# Reading a minibinder's interface with a MerR-type protein

A phenylalanine projects from a helix of the target, an HTH merR-type domain-containing protein from the Terrabacteria group, and both helices of a 63-residue minibinder gather around its ring. All structures and binding changes here come from computation, not laboratory measurement.

Target: MDREEPYKKTFSLADIARMLGKPRTTLQAWRDQFKPYLPTVAGTKGRTLRYEQEALELFKLIANMKDAQEPPEIIEQMLKQNVDYIVVEESDEDNEITKPIIQTMYESMKEVSIYFQEQKVMNMELLKRIDNLEQTNQTLTNKIDEQQKTIDRKINNRDQQLLEVVREIQETKKLVASSQQEKSWFAKLFKK

Starting binder: SSFPELSPREQIAAADRLHGEINRLLREASRALAGGVYVSDRTFRRIGRLIFILLRQADRLAA

A model of the two together, with the target as the first chain:
């Protein structure tokens, strides 16, 4: 990491949105909400507004906190603290003083990482069980639908069989009536 | 006030990305210190805040 000498790399809001993989409208909302804390290039404004490199890092912080669903008030306080400390951080301090700090951070991160990984595994298992239950539910629904279709077919077949029986009875009645009429016609013919 | 709530899978994915980002930042800071390069106090405070946020995300998953 080099010394923090000024060089004039600048970014448009569109550049930052592209770099973060976020919609431009999202960055516009963040720009408007957190405007006092976002360093801009002097003399730029409106559609030509440019941001300094520190602002890019602040947009990254905002993205991480928004993704973590942090309240806007907390995000604003962290941005305010970052601005207050920028003046202090321009000093060149000996890295020998900071080495115990990095070790402390590794220890803290180790504890938090173990806890997070435990919760992640538990939640992933629950989500897998939910997926399995949804699939079983769909299979059962399909089987119920198939059984209903089978019942409907059996009812329709029964109804068709009953209609055929009724039709056969009616045809038998016609044959008996026709036979009786033929006997009567024959009786009239052979009289004698 | 707030955006639509994330699904459980999205919450896990966001926390996982944060976990990875914290580890990347710690590795970069450690590498810089080993190489004699200055690492600002602001960088350490930023990493610490992100660790705290990851802890809160883990608490939300435990709920």
């Amino acid at each position: 990491m080099d010394r923090e000498e000024p060089y004039k790399k600048t970014f448009s809001l569109a550049d930052i949105a592209r770099m973060l993989g976020k919609p431009r409208t999202t960055l516009q909302a963040w720009r408007d909400q957190f405007k006092p804390y976002l360093p801009t290039v002097a003399g730029t404004k409106g559609r030509t507004l440019r941001y300094e490199q520190e602002a890019l890092e602040l947009f990254k912080l905002i993205a991480n906190m928004k993704d973590a669903q942090e309240p806007p008030e907390i995000i604003e306080q962290m941005l305010k603290q970052n601005v207050d400390y920028i003046v202090v951080e321009e000093s060149d301090e000996d890295n020998e003083i900071t080495k115990p700090i990095i070790q402390t951070m590794y220890e803290s991160m180790k504890e938090v990482s173990i806890y997070f990984q435990e919760q992640k595994v538990m939640n992933m298992e629950l989500l897998k069980r939910i997926d399995n239950l949804e699939q079983t539910n769909q299979t059962l629904t399909n089987k119920i639908d198939e059984q209903q279709k089978t019942i409907d077919r059996k009812i329709n077949n029964r109804d068709q069989q009953l209609l055929e029986v009724v039709r056969e009875i009616q045809e038998t009645k016609k044959l008996v009536a026709s036979s009786q009429q033929e006997k009567s016609w024959f009786a009239k013919l052979f009289k004698k | 006030s707030s955006f639509p709530e994330l699904s459980p899978r999205e919450q896990i994915a966001a926390a996982d990305r944060l976990h990875g980002e914290i580890n990347r930042l710690l590795r970069e800071a450690s590498r810089a210190l080993a190489g004699g390069v200055y690492v600002s106090d602001r960088t350490f405070r930023r990493i610490g805040r992100l660790i705290f946020i990851l802890l809160r995300q883990a608490d939300r998953l435990a709920a």

Each design is compared with the reference, the best so far. Residues belong to the binder unless marked as the target's.

## A32L and R49K

What happens when A32 grows to leucine and R49 becomes lysine?

Prediction: A much weaker binder is expected, with no reliable pose. A32 has no steady contact, while R49 lies against target M78 and hydrogen-bonds to target Q81. Lysine may lack arginine's reach, though leucine could also contribute.

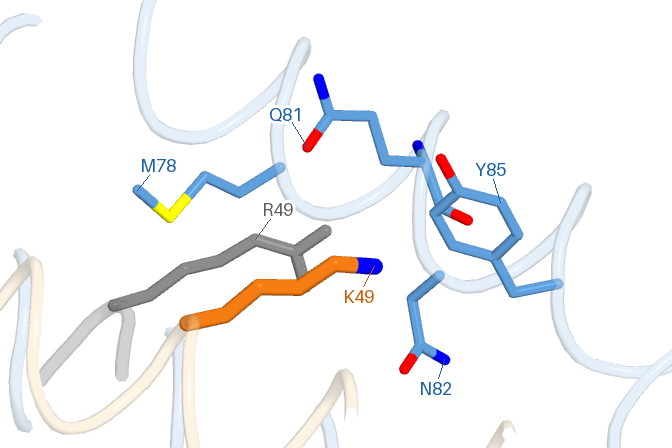
R49K overlaid on the reference pose, old side chain gray and new orange, with target M78 and Q81 in blue. Here and below, any dashes link polar atoms that lie close in one sampled model; the description keeps to bonds found in a majority of the models.

## I12Q and S30T

How do glutamine at 12 and threonine at 30 fare?

Prediction: The pair is computed to be highly unfavorable, leaving the binder's placement uncertain. I12 rests on target K120 and M124, and S30 on target Y106. Glutamine may spoil a greasy contact, or threonine may crowd the ring.

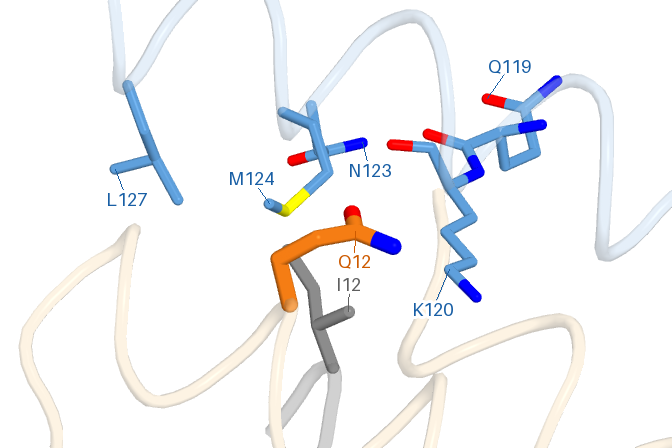
I12Q overlaid on the reference pose, near target K120 and M124.

## Y38T and L61H

What follows from threonine in the loop and histidine near the end of helix 2?

Prediction: Binding is expected to be far weaker, and no dependable pose emerges. Y38 only grazes the target, whereas L61 nestles against target F116, Q119 and N123. Losing that leucine's nonpolar fit is the likelier cause.

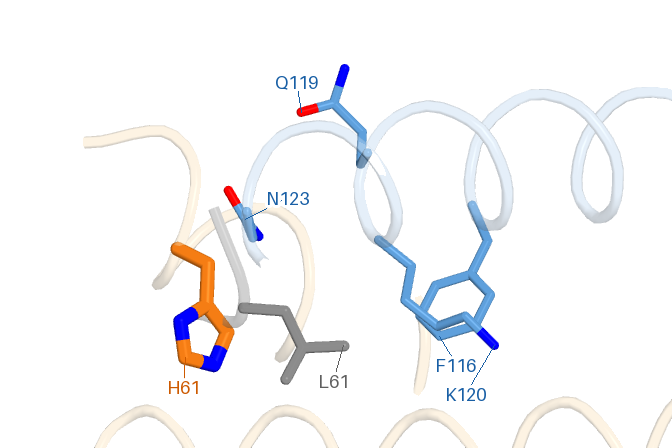
L61H with target F116, Q119 and N123.

## D41K and R46F

Suppose position 41 reverses charge and 46 turns aromatic?

Prediction: This is computed to be very unfavorable, with no settled pose. D41 lacks a steady partner, and R46 merely brushes target E57, L58, L61 and N82, so the contacts explain little.

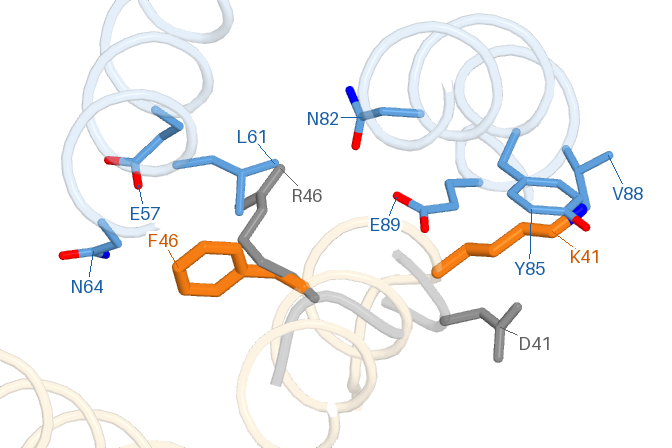
D41K and R46F overlaid on the reference pose, near target E57, L61 and N82.

## H19N and V37F

What do asparagine at 19 and phenylalanine at 37 change?

Prediction: Binding is expected to stay about the same. N19 keeps histidine's hydrogen bond to target S113 and its contact with target M109, but leaves target F116. F37 finds no steady partner. A smaller polar residue seems adequate at 19, but the start remains the reference.

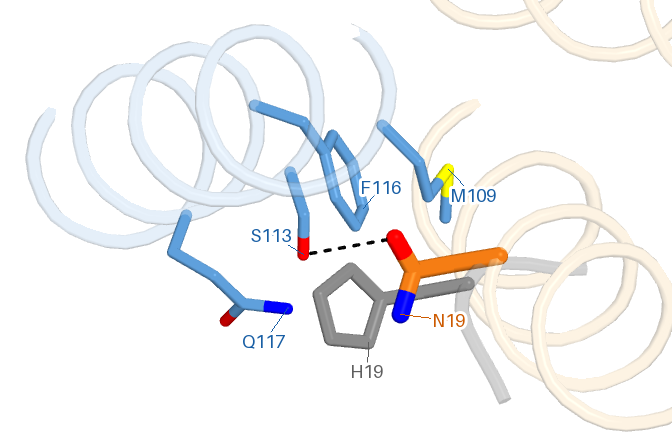
H19N with target M109, S113 and F116.

## R17V and I47R

What if helix 1 loses an arginine and helix 2 gains one?

Prediction: The design is expected to be a far weaker binder and cannot be placed with confidence. Valine cannot make R17's salt bridge to target D67, and arginine puts charge where I47 meets nonpolar target M105. Either could be costly.

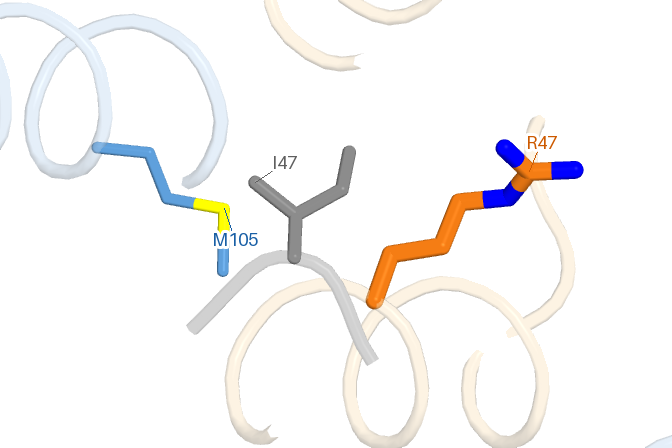
I47R overlaid on the reference pose, beside target M105.

## D41A and F44L

What comes of trimming both side chains?

Prediction: The substitutions are computed to be favorable, and this design becomes the reference. L44 covers the same patch as phenylalanine, target T98, I101, I102 and M105, while position 41 still has no steady contact. S30 gains a hydrogen bond to target Y106. Leucine may fit more easily, or removing aspartate may ease repulsion from the target's acidic loop.

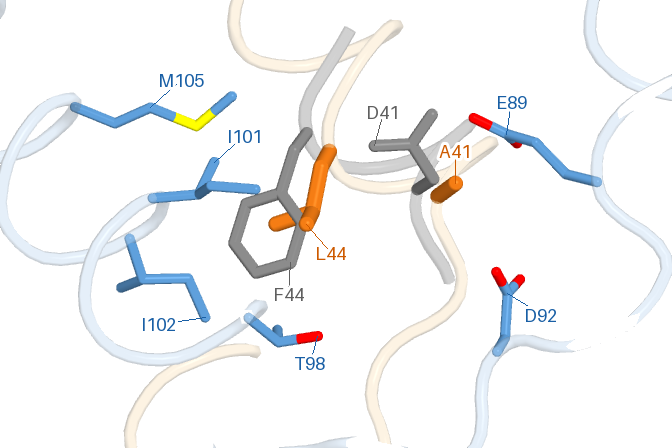
F44L and D41A with target E89, D92, I101, I102 and M105.

## R42K and R45K

Does it matter whether arginine or lysine carries these charges?

Prediction: The exchange is computed to be roughly neutral, so the reference stands. R42's salt bridge to target E54 and R45's contact with target Y85 disappear, while A14 meets target D67. Neither arginine appears essential in this pose.

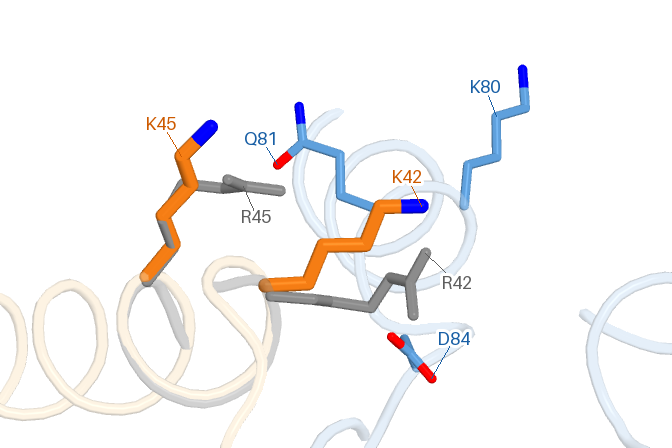
R42K and R45K, the old binder overlaid on the new pose, with target K80, Q81 and D84.

## V37R and Y38R

How does the loop respond to neighboring arginines?

Prediction: A stronger binder is expected, and both substitutions carry forward. The old residues only skim target N95. Now R37 makes a backbone hydrogen bond with it, and R38 leans on target E93. The pose shifts, and R45 and R49 form salt bridges to target E54. Positive charge plausibly suits this acidic region.

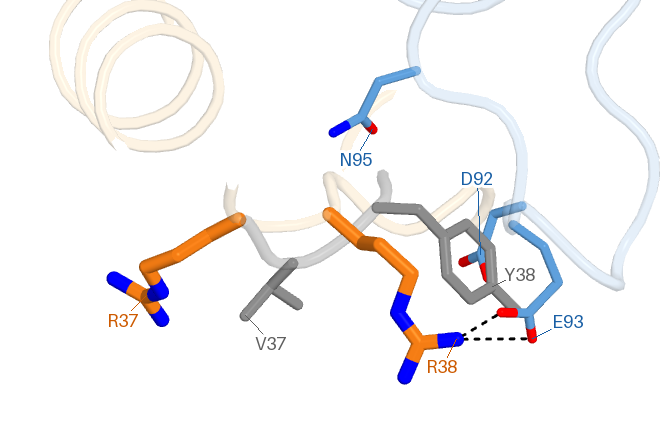
V37R and Y38R with target D92, E93 and N95.

## R9M and D16Q

What is the effect of neutralizing these helix 1 charges?

Prediction: Little change in binding is expected, and the reference stays. Salt bridges from R9 to target D131 and from D16 to target K120 vanish, though Q16 still touches target F116. New packing elsewhere, including I51 on target M105, may compensate.

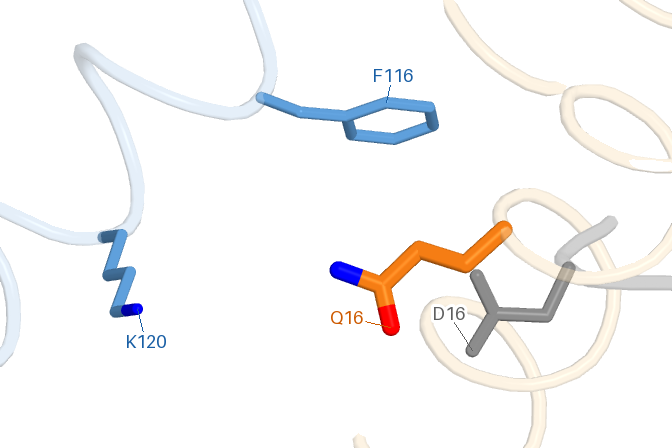
D16Q with target F116 and K120.

## S2R and D16F

And if 16 becomes phenylalanine, with arginine at 2?

Prediction: This pair is computed to be strongly unfavorable. Position 2 has no steady contact either way. F16 touches target F116 but gives up the bridge to target K120, and R9's bridge also breaks. The previous design tolerates similar losses, so ring bulk or R2's charge may matter.

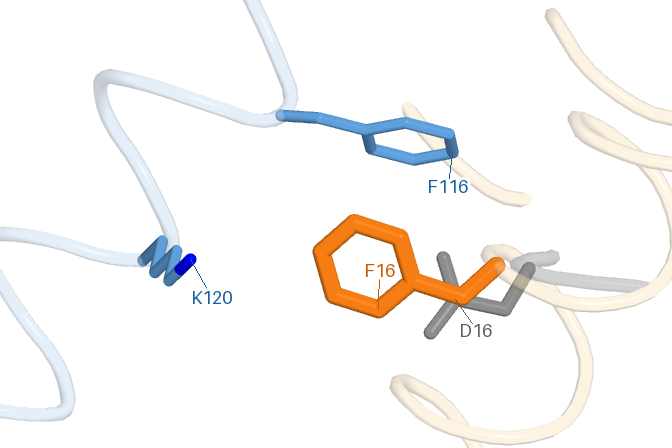
D16F with target F116 and K120.

## A29W and V39N

How do tryptophan at 29 and asparagine at 39 perform?

Prediction: The expected result is a much weaker binder, without a trustworthy pose. A29 and V39 both lightly touch target I102. Tryptophan may overfill that space, or asparagine may disturb the loop.

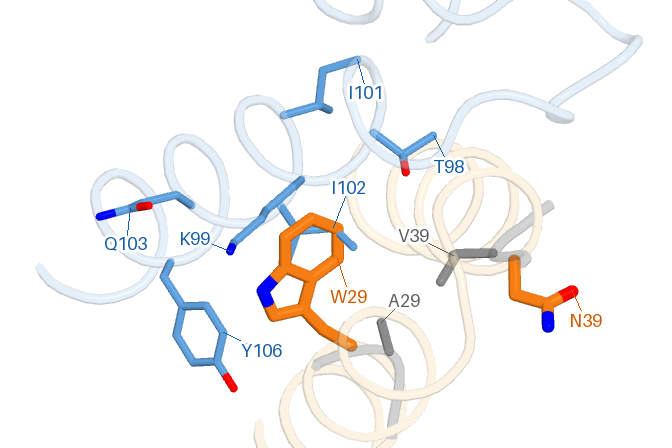
A29W and V39N overlaid on the reference pose, near target T98, I102 and Y106.

## D16T and R38Y

What about threonine at 16, with tyrosine back at 38?

Prediction: Together they are computed to be favorable, giving a new reference. T16 holds target K120 by a hydrogen bond instead of a salt bridge, and position 38 moves from target E93 to target D92. R60 also gains a bridge to target E70. The benefit may be spread across these adjustments.

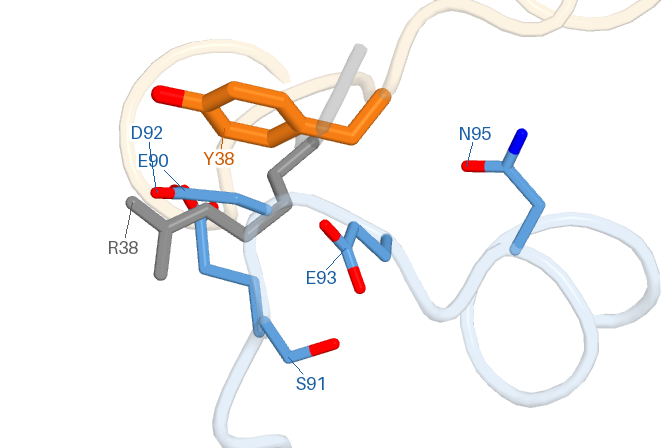
R38Y with target D92, E93 and N95.

## I22F and R37H

What happens with rings at 22 and 37?

Prediction: This design is expected to bind far more weakly. F22 extends isoleucine's contact with target M109 to target V112 and S113, but H37 loses the bond to target N95. The pose shifts, and T16 loses its bond to target K120. Extra local packing may come at the expense of overall fit.

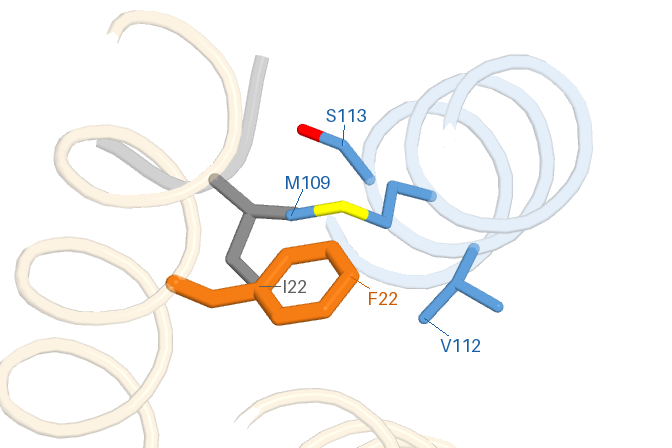
I22F with target M109, V112 and S113.

## H19L and R45N

Where do leucine at 19 and asparagine at 45 lead?

Prediction: The combination is computed to be markedly unfavorable. L19 cannot hydrogen-bond to target S113, as histidine and asparagine do. N45 bonds to the backbone of target V83 but gives up the bridge to target E54 and packing against target Y85 and I86. Either substitution could be responsible.

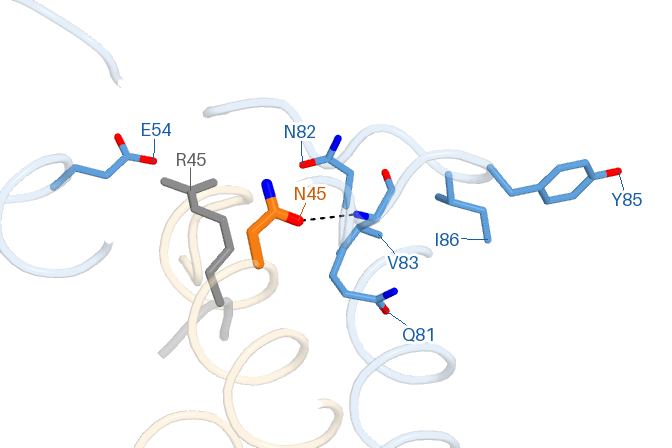
R45N with target E54, N82, V83 and Y85.

## T16H and Y38R

How does histidine at 16 combine with arginine at 38?

Prediction: A far weaker binder is expected. H16 loses threonine's bond to target K120, and R38 only brushes the target loop where tyrosine rests on target D92. Since an earlier reference accommodates R38, suspicion falls more on histidine.

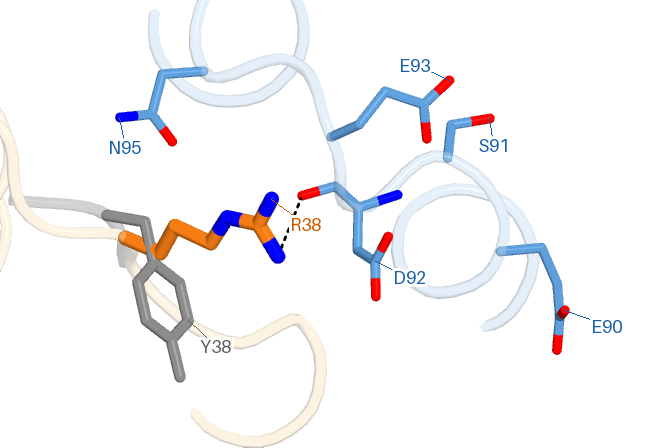
Y38R with target D92, E93 and N95.

## What the target wants

The best design overall carries D16T, V37R, D41A and F44L, and is expected to be a much stronger binder than the start.

Final binder: SSFPELSPREQIAAATRLHGEINRLLREASRALAGGRYVSARTLRRIGRLIFILLRQADRLAA

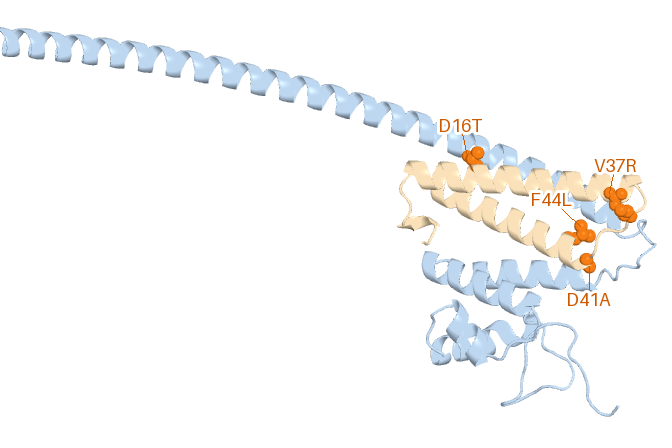
The final complex, target pale blue and binder pale orange, with side chains that differ from the start as orange spheres.

The predictions favor a nonpolar face along the target helix running through I102, M105, M109, V112 and F116. The binder supplies it with aliphatic side chains: I22, L26, L33, L44, I47, I51, L54 and L61.

Around that face, they favor a hydrogen-bonding residue at 19 for target S113 and threonine at 16 for target K120. Arginines at 45 and 49 meet target E54, those at 56 and 60 meet target E70, and R37 and Y38 sit against the target's acidic loop.

They argue against rings at 16 or 22, bulk at 29, charge at 47, and polar replacements at 12 or 61. Because the substitutions come in pairs, each of these single-position lessons remains an inference.